Designing a minibinder against a DUF3168 domain-containing protein

The target was a DUF3168 domain-containing protein from Micrococcaceae.

Target sequence: MIKEHYDAVKALLPGTVRVHMWNVPADPVYPYVVLWGDLGEESSGGPDGDSLRDDPDVLSIRIRATYVGLNGDSMLIVARNARAALNRKTPVVAGWHPNPLRQAVLMDGQVDTDVTLTGGGNPTYAVDEFALVSHKL

Starting binder: NPDPMTPEGLTDANLILFYRIDLKVDRSLQARLRASSSGAERARIRRLLRNTQASARQRKREIERRAQ

Computed backbone of the complex, before any changes:
């Protein structure tokens, strides 16, 4: 279920946005977005009864999107494109009713001093969290 | 096979990368919290901090497990 929800979120991104899922290659092509995050939480419906059921019907995931560019301008362009495709948009998952994704900014533009580009300098990145809550049909 | 819902094939390098990002996000959110005087904004930032710290603990635990 979690993988299918992550795949459905990736599918919202336009083909012009370079996307990696959980694993970034050692020498990535810039700019790109990496989708990563937690493994989600499953629960049964109702206010307090989720742990009492064998067949959970609510899934809650916090999906991180990290936007990376060679500089601030290229990072902001890919971030704008990804945010427009994701925020308040509803992924499609067979057998589930996901709610629209809700964006929160975790960290806006920073130079990544842990990475040195070929030819010198550092890439720039920002991090969002998208909350995804999905109900089983 | 779509299971398990663990990040399969997550290399040590990418696990460490995401842990480092969580730590930087935590620092950034704490700085934003210190600079904020809005009650609603502070409450939102605290919620994001809790989520980020939980993410960081999960990744740190996995890093330590692999090091055994």
């Amino acid at each position: 279920m979690i993988k299918e929800h992550y795949d459905a979120v990736k599918a919202l991104l336009p083909g012009t946005v370079r996307v990696h899922m959980w694993n970034v290659p050692a020498d990535p092509v810039y700019p790109y977005v990496v989708l990563w995050g937690d493994l989600g939480e499953e629960s049964s419906g109702g206010p307090d009864g989720d742990s009492l059921r064998d067949d959970p019907d609510v899934l809650s995931i916090r999906i991180r999107a990290t936007y990376v560019g060679l500089n601030g301008d290229s990072m902001l362009i890919v971030a704008r494109n990804a945010r427009a495709a994701l925020n308040r948009k509803t992924p499609v998952v067979a057998g589930w009713h996901p709610n629209p994704l809700r964006q929160a900014v975790l960290m806006d533009g920073q130079v990544d001093t842990d990475v040195t580009l070929t030819g010198g300098g550092n890439p720039t990145y920002a991090v969002d969290e998208f909350a995804l809550v999905s109900h089983k049909l | 096979n779509p299971d398990p819902m663990t990040p399969e094939g997550l290399t040590d390098a990418n696990l460490i990368l995401f842990y480092r990002i969580d730590l930087k996000v935590d620092r950034s959110l704490q700085a934003r919290l210190r600079a904020s005087s809005s009650g609603a904004e502070r409450a939102r930032i605290r919620r994001l901090l809790r989520n980020t710290q939980a993410s960081a603990r999960q990744r740190k635990r996995e890093i330590e497990r692999r090091a055994q």

Every structure and binding outcome here was predicted by computation rather than measured.

The first design changed P to E at position 2 and K to D at position 24, and was predicted to be binding-neutral. Binder position 2 made no lasting contact either way. In the first helix, K24 gave up its salt bridges to target D112 and D114, while D24 hydrogen-bonded to target Y125, so those bridges seemed dispensable. The starting binder remained the current lead.

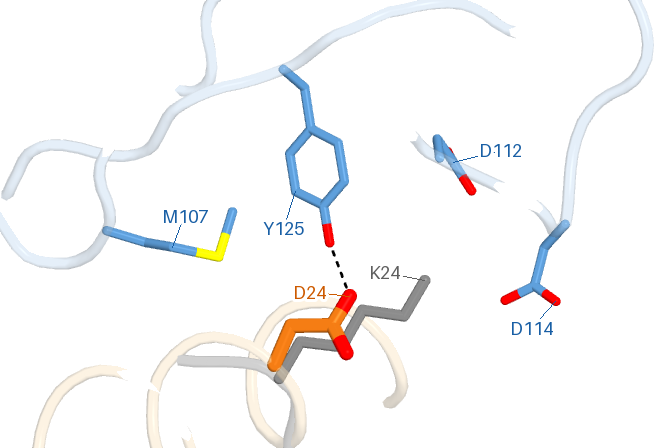
K to D at position 24 near target D112, D114 and Y125, with the old side chain gray, the new one orange and target residues blue. Dashes in these pictures mark polar contacts in a single prediction; the description keeps to bonds found in a majority of the models.

With K to S at position 24 and L to D at position 29, the modelled binder fell far short of the current lead. Neither new side chain engaged the target, and the pose shifted. L29 had rested against target L106, so putting a charge beside that hydrophobic residue was plausibly the costlier edit.

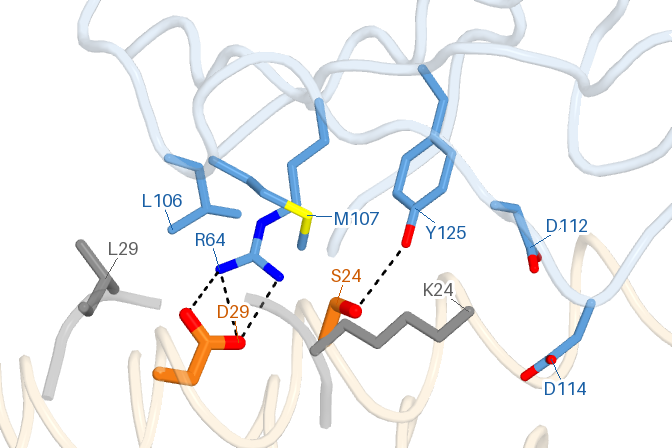
K to S at position 24 and L to D at position 29, with target L106, D112 and D114.

Changing K to Y at position 24 and S to T at position 55 left the predicted hold much looser. Y24 replaced the salt bridges with packing against target M107 and Y125 and a hydrogen bond to D114. In the second helix, S55 had grazed target W36 and R64, and T55 grazed only R64. These contacts did not explain so large a drop.

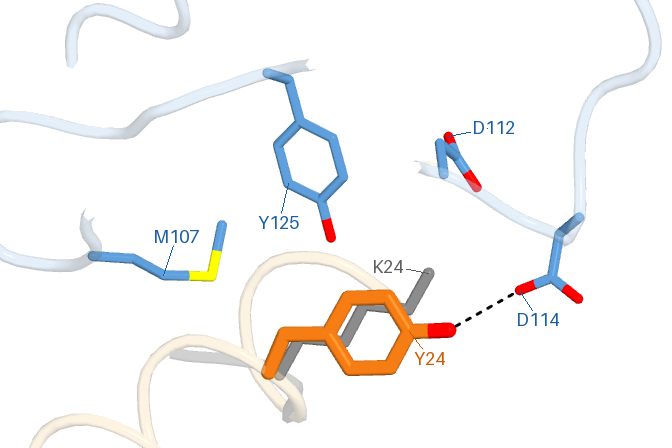
K to Y at position 24, with target M107, D114 and Y125.

For P to H at position 7 with N to Y at position 51, computed binding resembled that of the current lead. H7, in the binder's N-terminal loop, reached target L39 as binder T6 lost it. N51 had leaned on target R62, whereas Y51 lay across D38, R62 and R64 and added hydrogen bonds. The extra contacts brought no net benefit, and neither edit was kept.

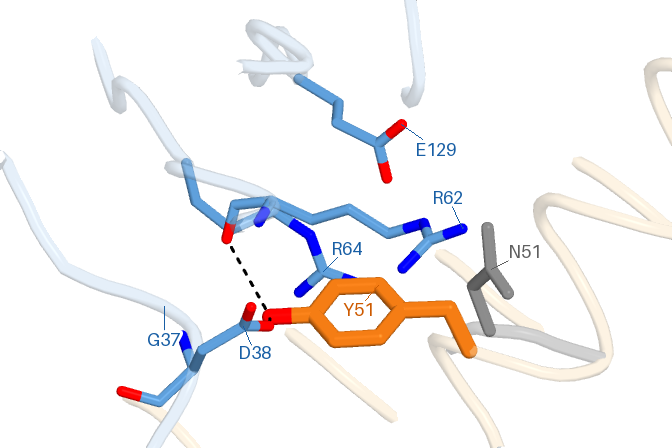
N to Y at position 51, with target D38, R62 and R64.

L to E at position 48 with N to D at position 51 was a large predicted loss. D51 formed a salt bridge with target R62. However, L48 had covered target A104 and L106, and E48 kept only L106 while bringing its charge near target E129. Repulsion and poorer hydrophobic cover may have outweighed the new bridge.

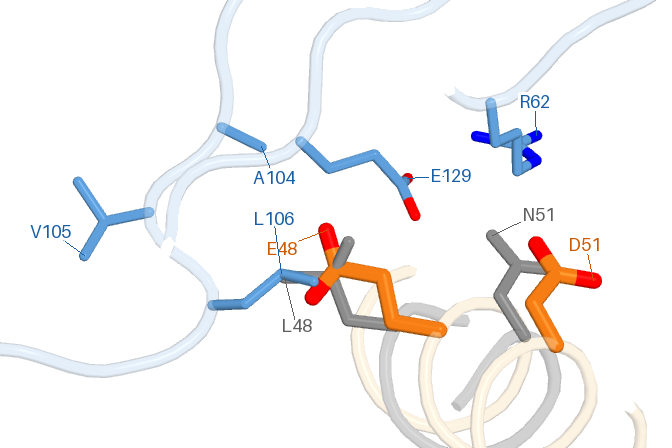
L to E at position 48 and N to D at position 51, with target R62, A104, L106 and E129.

With N to L at position 14 and S to R at position 55, the binder was expected to do far worse than the current lead. It could not be placed reliably on the target. N14 had hydrogen-bonded to target N23 and the V24 backbone, which a leucine side chain cannot do, and R55 may have been repelled by target R64. Either could have been responsible.

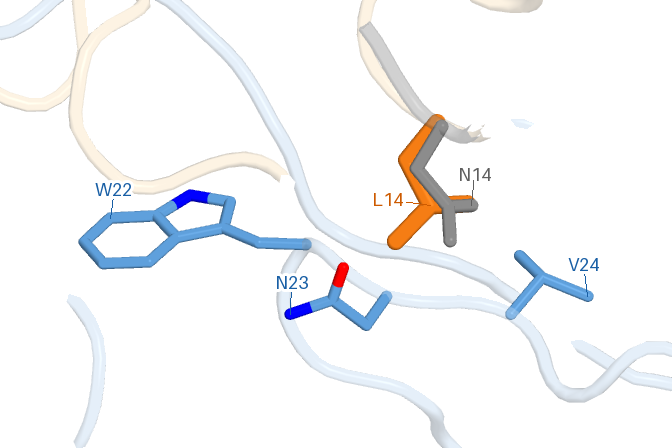
N to L at position 14 near target W22, N23 and V24, with the variant laid onto the earlier design's pose.

F to W at position 18 with N to D at position 51 loosened the computed hold. W18 kept the packing of F18 against target W22, V34 and W36, adding V24 and a hydrogen bond to the W22 backbone. D51 again paired with target R62 but sat near E129. Both designs carrying D51 had lost ground, which suggested that an acid suited this spot poorly, though it was never tested alone.

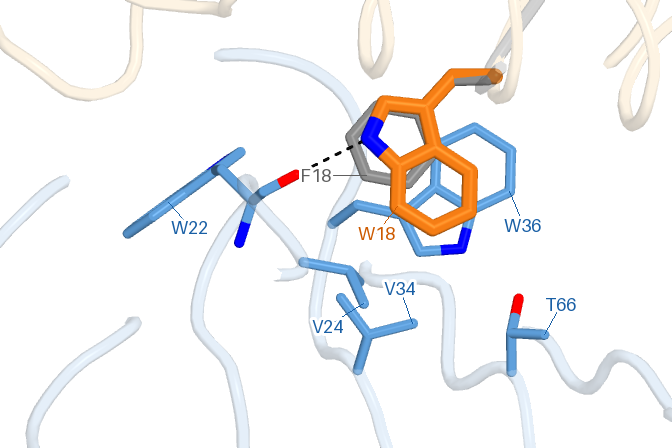
F to W at position 18, with target W22, V24, V34 and W36.

Predicted binding with I to Q at position 21 and V to F at position 25 trailed the current lead badly. Q21 stayed against target W36, as I21 had. V25 had nestled against target L106 and V127, and F25 spread onto W36, R64 and M107 as well. The ring may have been too bulky, since binder N14 lost its bond to the target V24 backbone, but the polar Q21 could also have hurt.

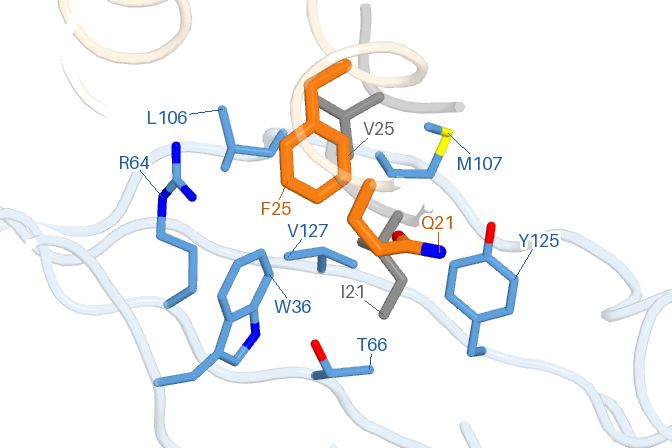
I to Q at position 21 and V to F at position 25, with target W36, L106, M107 and V127.

D to R at position 22 with K to D at position 24 was a heavy loss in the prediction, which gave no trustworthy pose. D22 had packed against target W36 and formed a salt bridge with R64. Because D24 had been tolerated earlier, the likelier cause was R22, setting a positive charge against target R64.

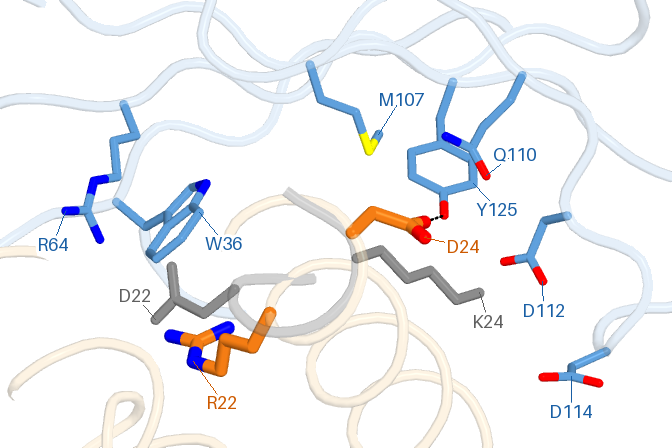
D to R at position 22 and K to D at position 24, with target W36, R64, D112 and D114.

With M to I at position 5 and R to A at position 20, the modelled binder matched the current lead. I5, in the loop, kept the contacts of M5 with target I2 and K3 and added W22 and L39, while A20 lost only a glancing touch on target D114. Neither edit was carried forward.

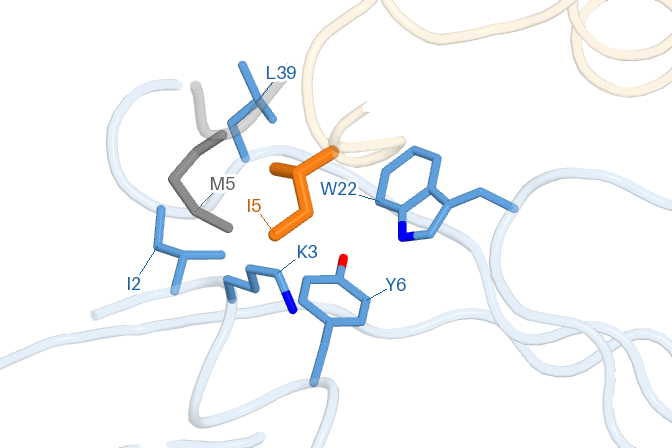
M to I at position 5 near target I2, K3, W22 and L39, with the old binder laid onto the new pose.

E to L at position 8 with R to V at position 32 left the predicted hold about as it was. Binder position 8 stayed clear of the target. V32 lost the hydrogen bond from R32 to the target V105 backbone, which apparently mattered little. The current lead stood.

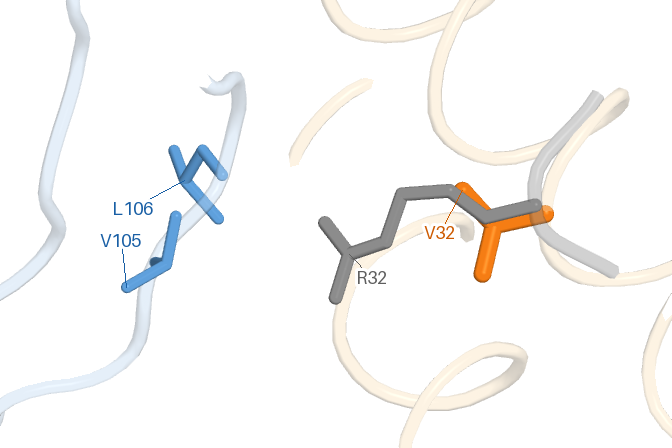
R to V at position 32, with target V105 and L106.

For L to K at position 29 with N to Q at position 51, computed binding lagged far behind the current lead. No dependable pose emerged. L29 had covered target L106, and N51 had touched R62. Since position 51 had accepted tyrosine, suspicion fell more on K29, again a charge where leucine had been.

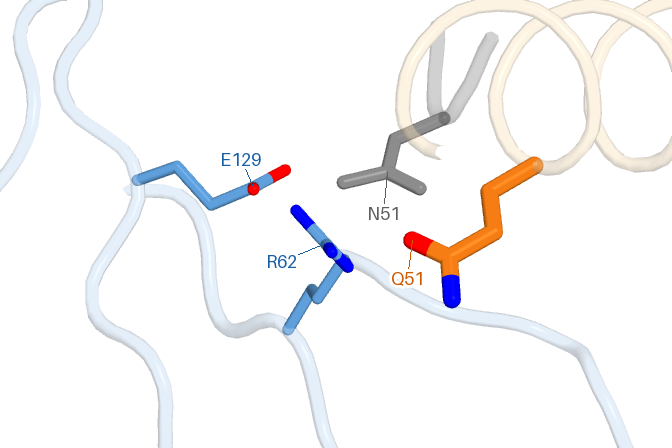
N to Q at position 51, with target R62 and E129.

L to F at position 10 with D to S at position 22 was predicted to be neutral. F10 packed against target W22, as L10 had. S22 lost the salt bridge to target R64 and only brushed W36, so the acid did not appear essential. These edits were not retained.

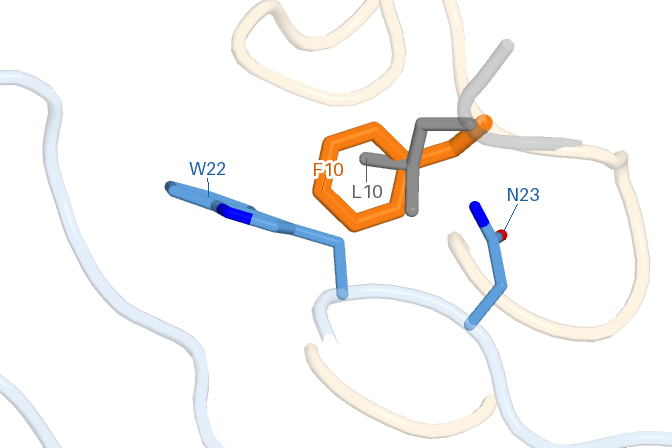
L to F at position 10, with target W22 and N23.

With L to I at position 10 and D to L at position 22, the binder was predicted to outbind the current lead. I10 kept target W22 and reached L39. L22 traded the salt bridge for packing against target R64 while staying on W36. Binder S55 and Q58 also gained hydrogen bonds to target D38 and the L39 backbone. Leucine plausibly suited the indole and the arginine's aliphatic stem, though the credit belonged to the pair. This design became the current lead.

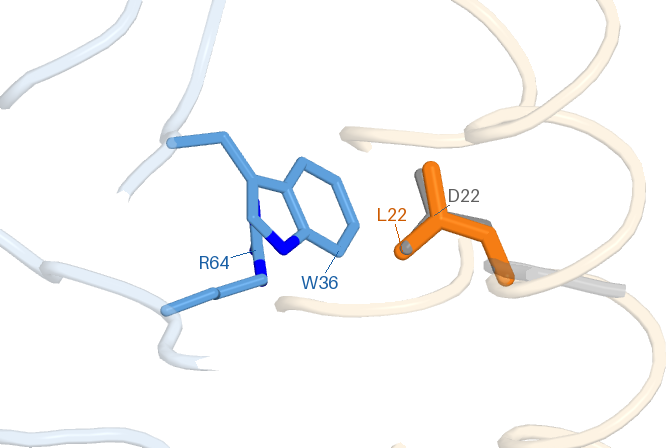
D to L at position 22, with target W36 and R64.

T to S at position 11 with R to H at position 20 left the computed hold essentially unchanged. S11 only skimmed target N23, where the T11 backbone had made a hydrogen bond, and H20 lost the salt bridge that R20 made to target D114 in the current lead. Both contacts seemed peripheral, and the edits were set aside.

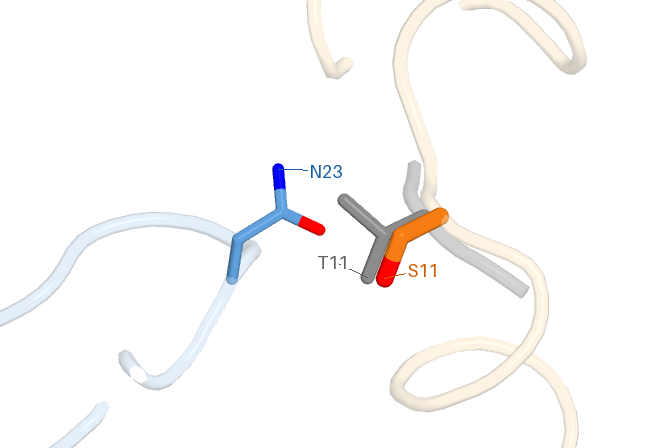
T to S at position 11, with target N23.

Predicted binding with F to N at position 18 and R to Y at position 59 surpassed that of the current lead. N18 kept target W36 but gave up W22 and V34. Y59, like R59, packed against target W36 and L39 and hydrogen-bonded to the G37 backbone. The contacts did not explain the gain, although an uncharged ring might have suited those hydrophobic neighbors better. Both edits were kept.

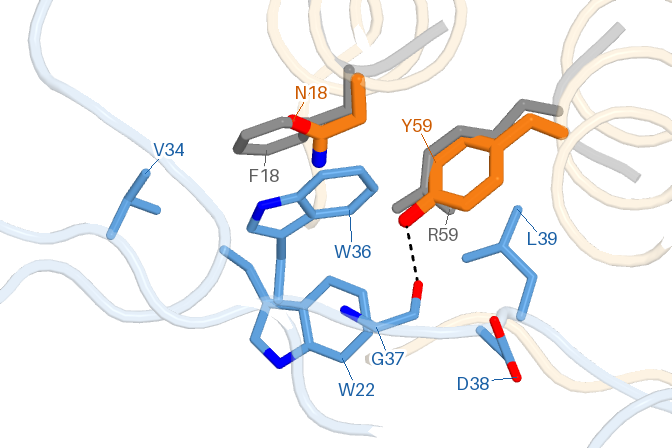
F to N at position 18 and R to Y at position 59, with target W22, V34, W36, G37 and L39.

That design was the best overall, carrying I10, N18, L22 and Y59. Its interface was modelled with confidence, and it was predicted to bind far better than the starting binder.

Final binder: NPDPMTPEGITDANLILNYRILLKVDRSLQARLRASSSGAERARIRRLLRNTQASARQYKREIERRAQ

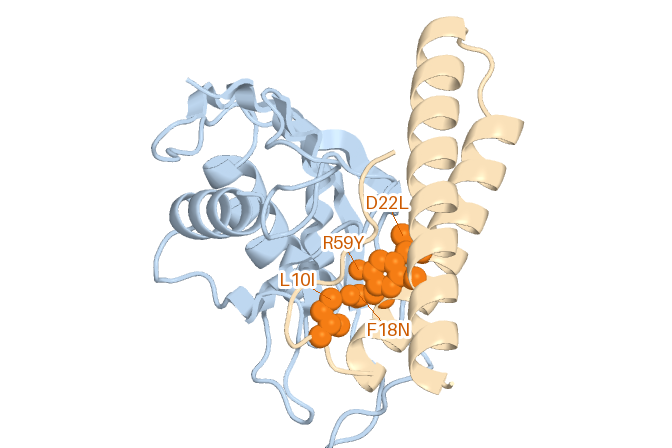
The final complex, with the target pale blue, the binder pale orange and side chains that differ from the start as orange spheres.

For this target, the predictions favored hydrophobic cover of the exposed strands: binder I21, L22 and Y59 around target W36, and V25, L29 and L48 around target L106, with position 25 kept compact. At the target's loops, they favored a hydrophobic residue such as I10 against W22, and retained polar N14 and small S55 for hydrogen bonds to the V24 backbone and D38. Position 18 did not need a ring, and salt bridges from positions 20, 22 and 24 appeared optional. With the caution that edits always came in pairs, the predictions argued against charges at positions 29 and 48, aspartate at 51 near target E129, arginine at 22 or 55 near target R64, and added bulk at 18 or 25.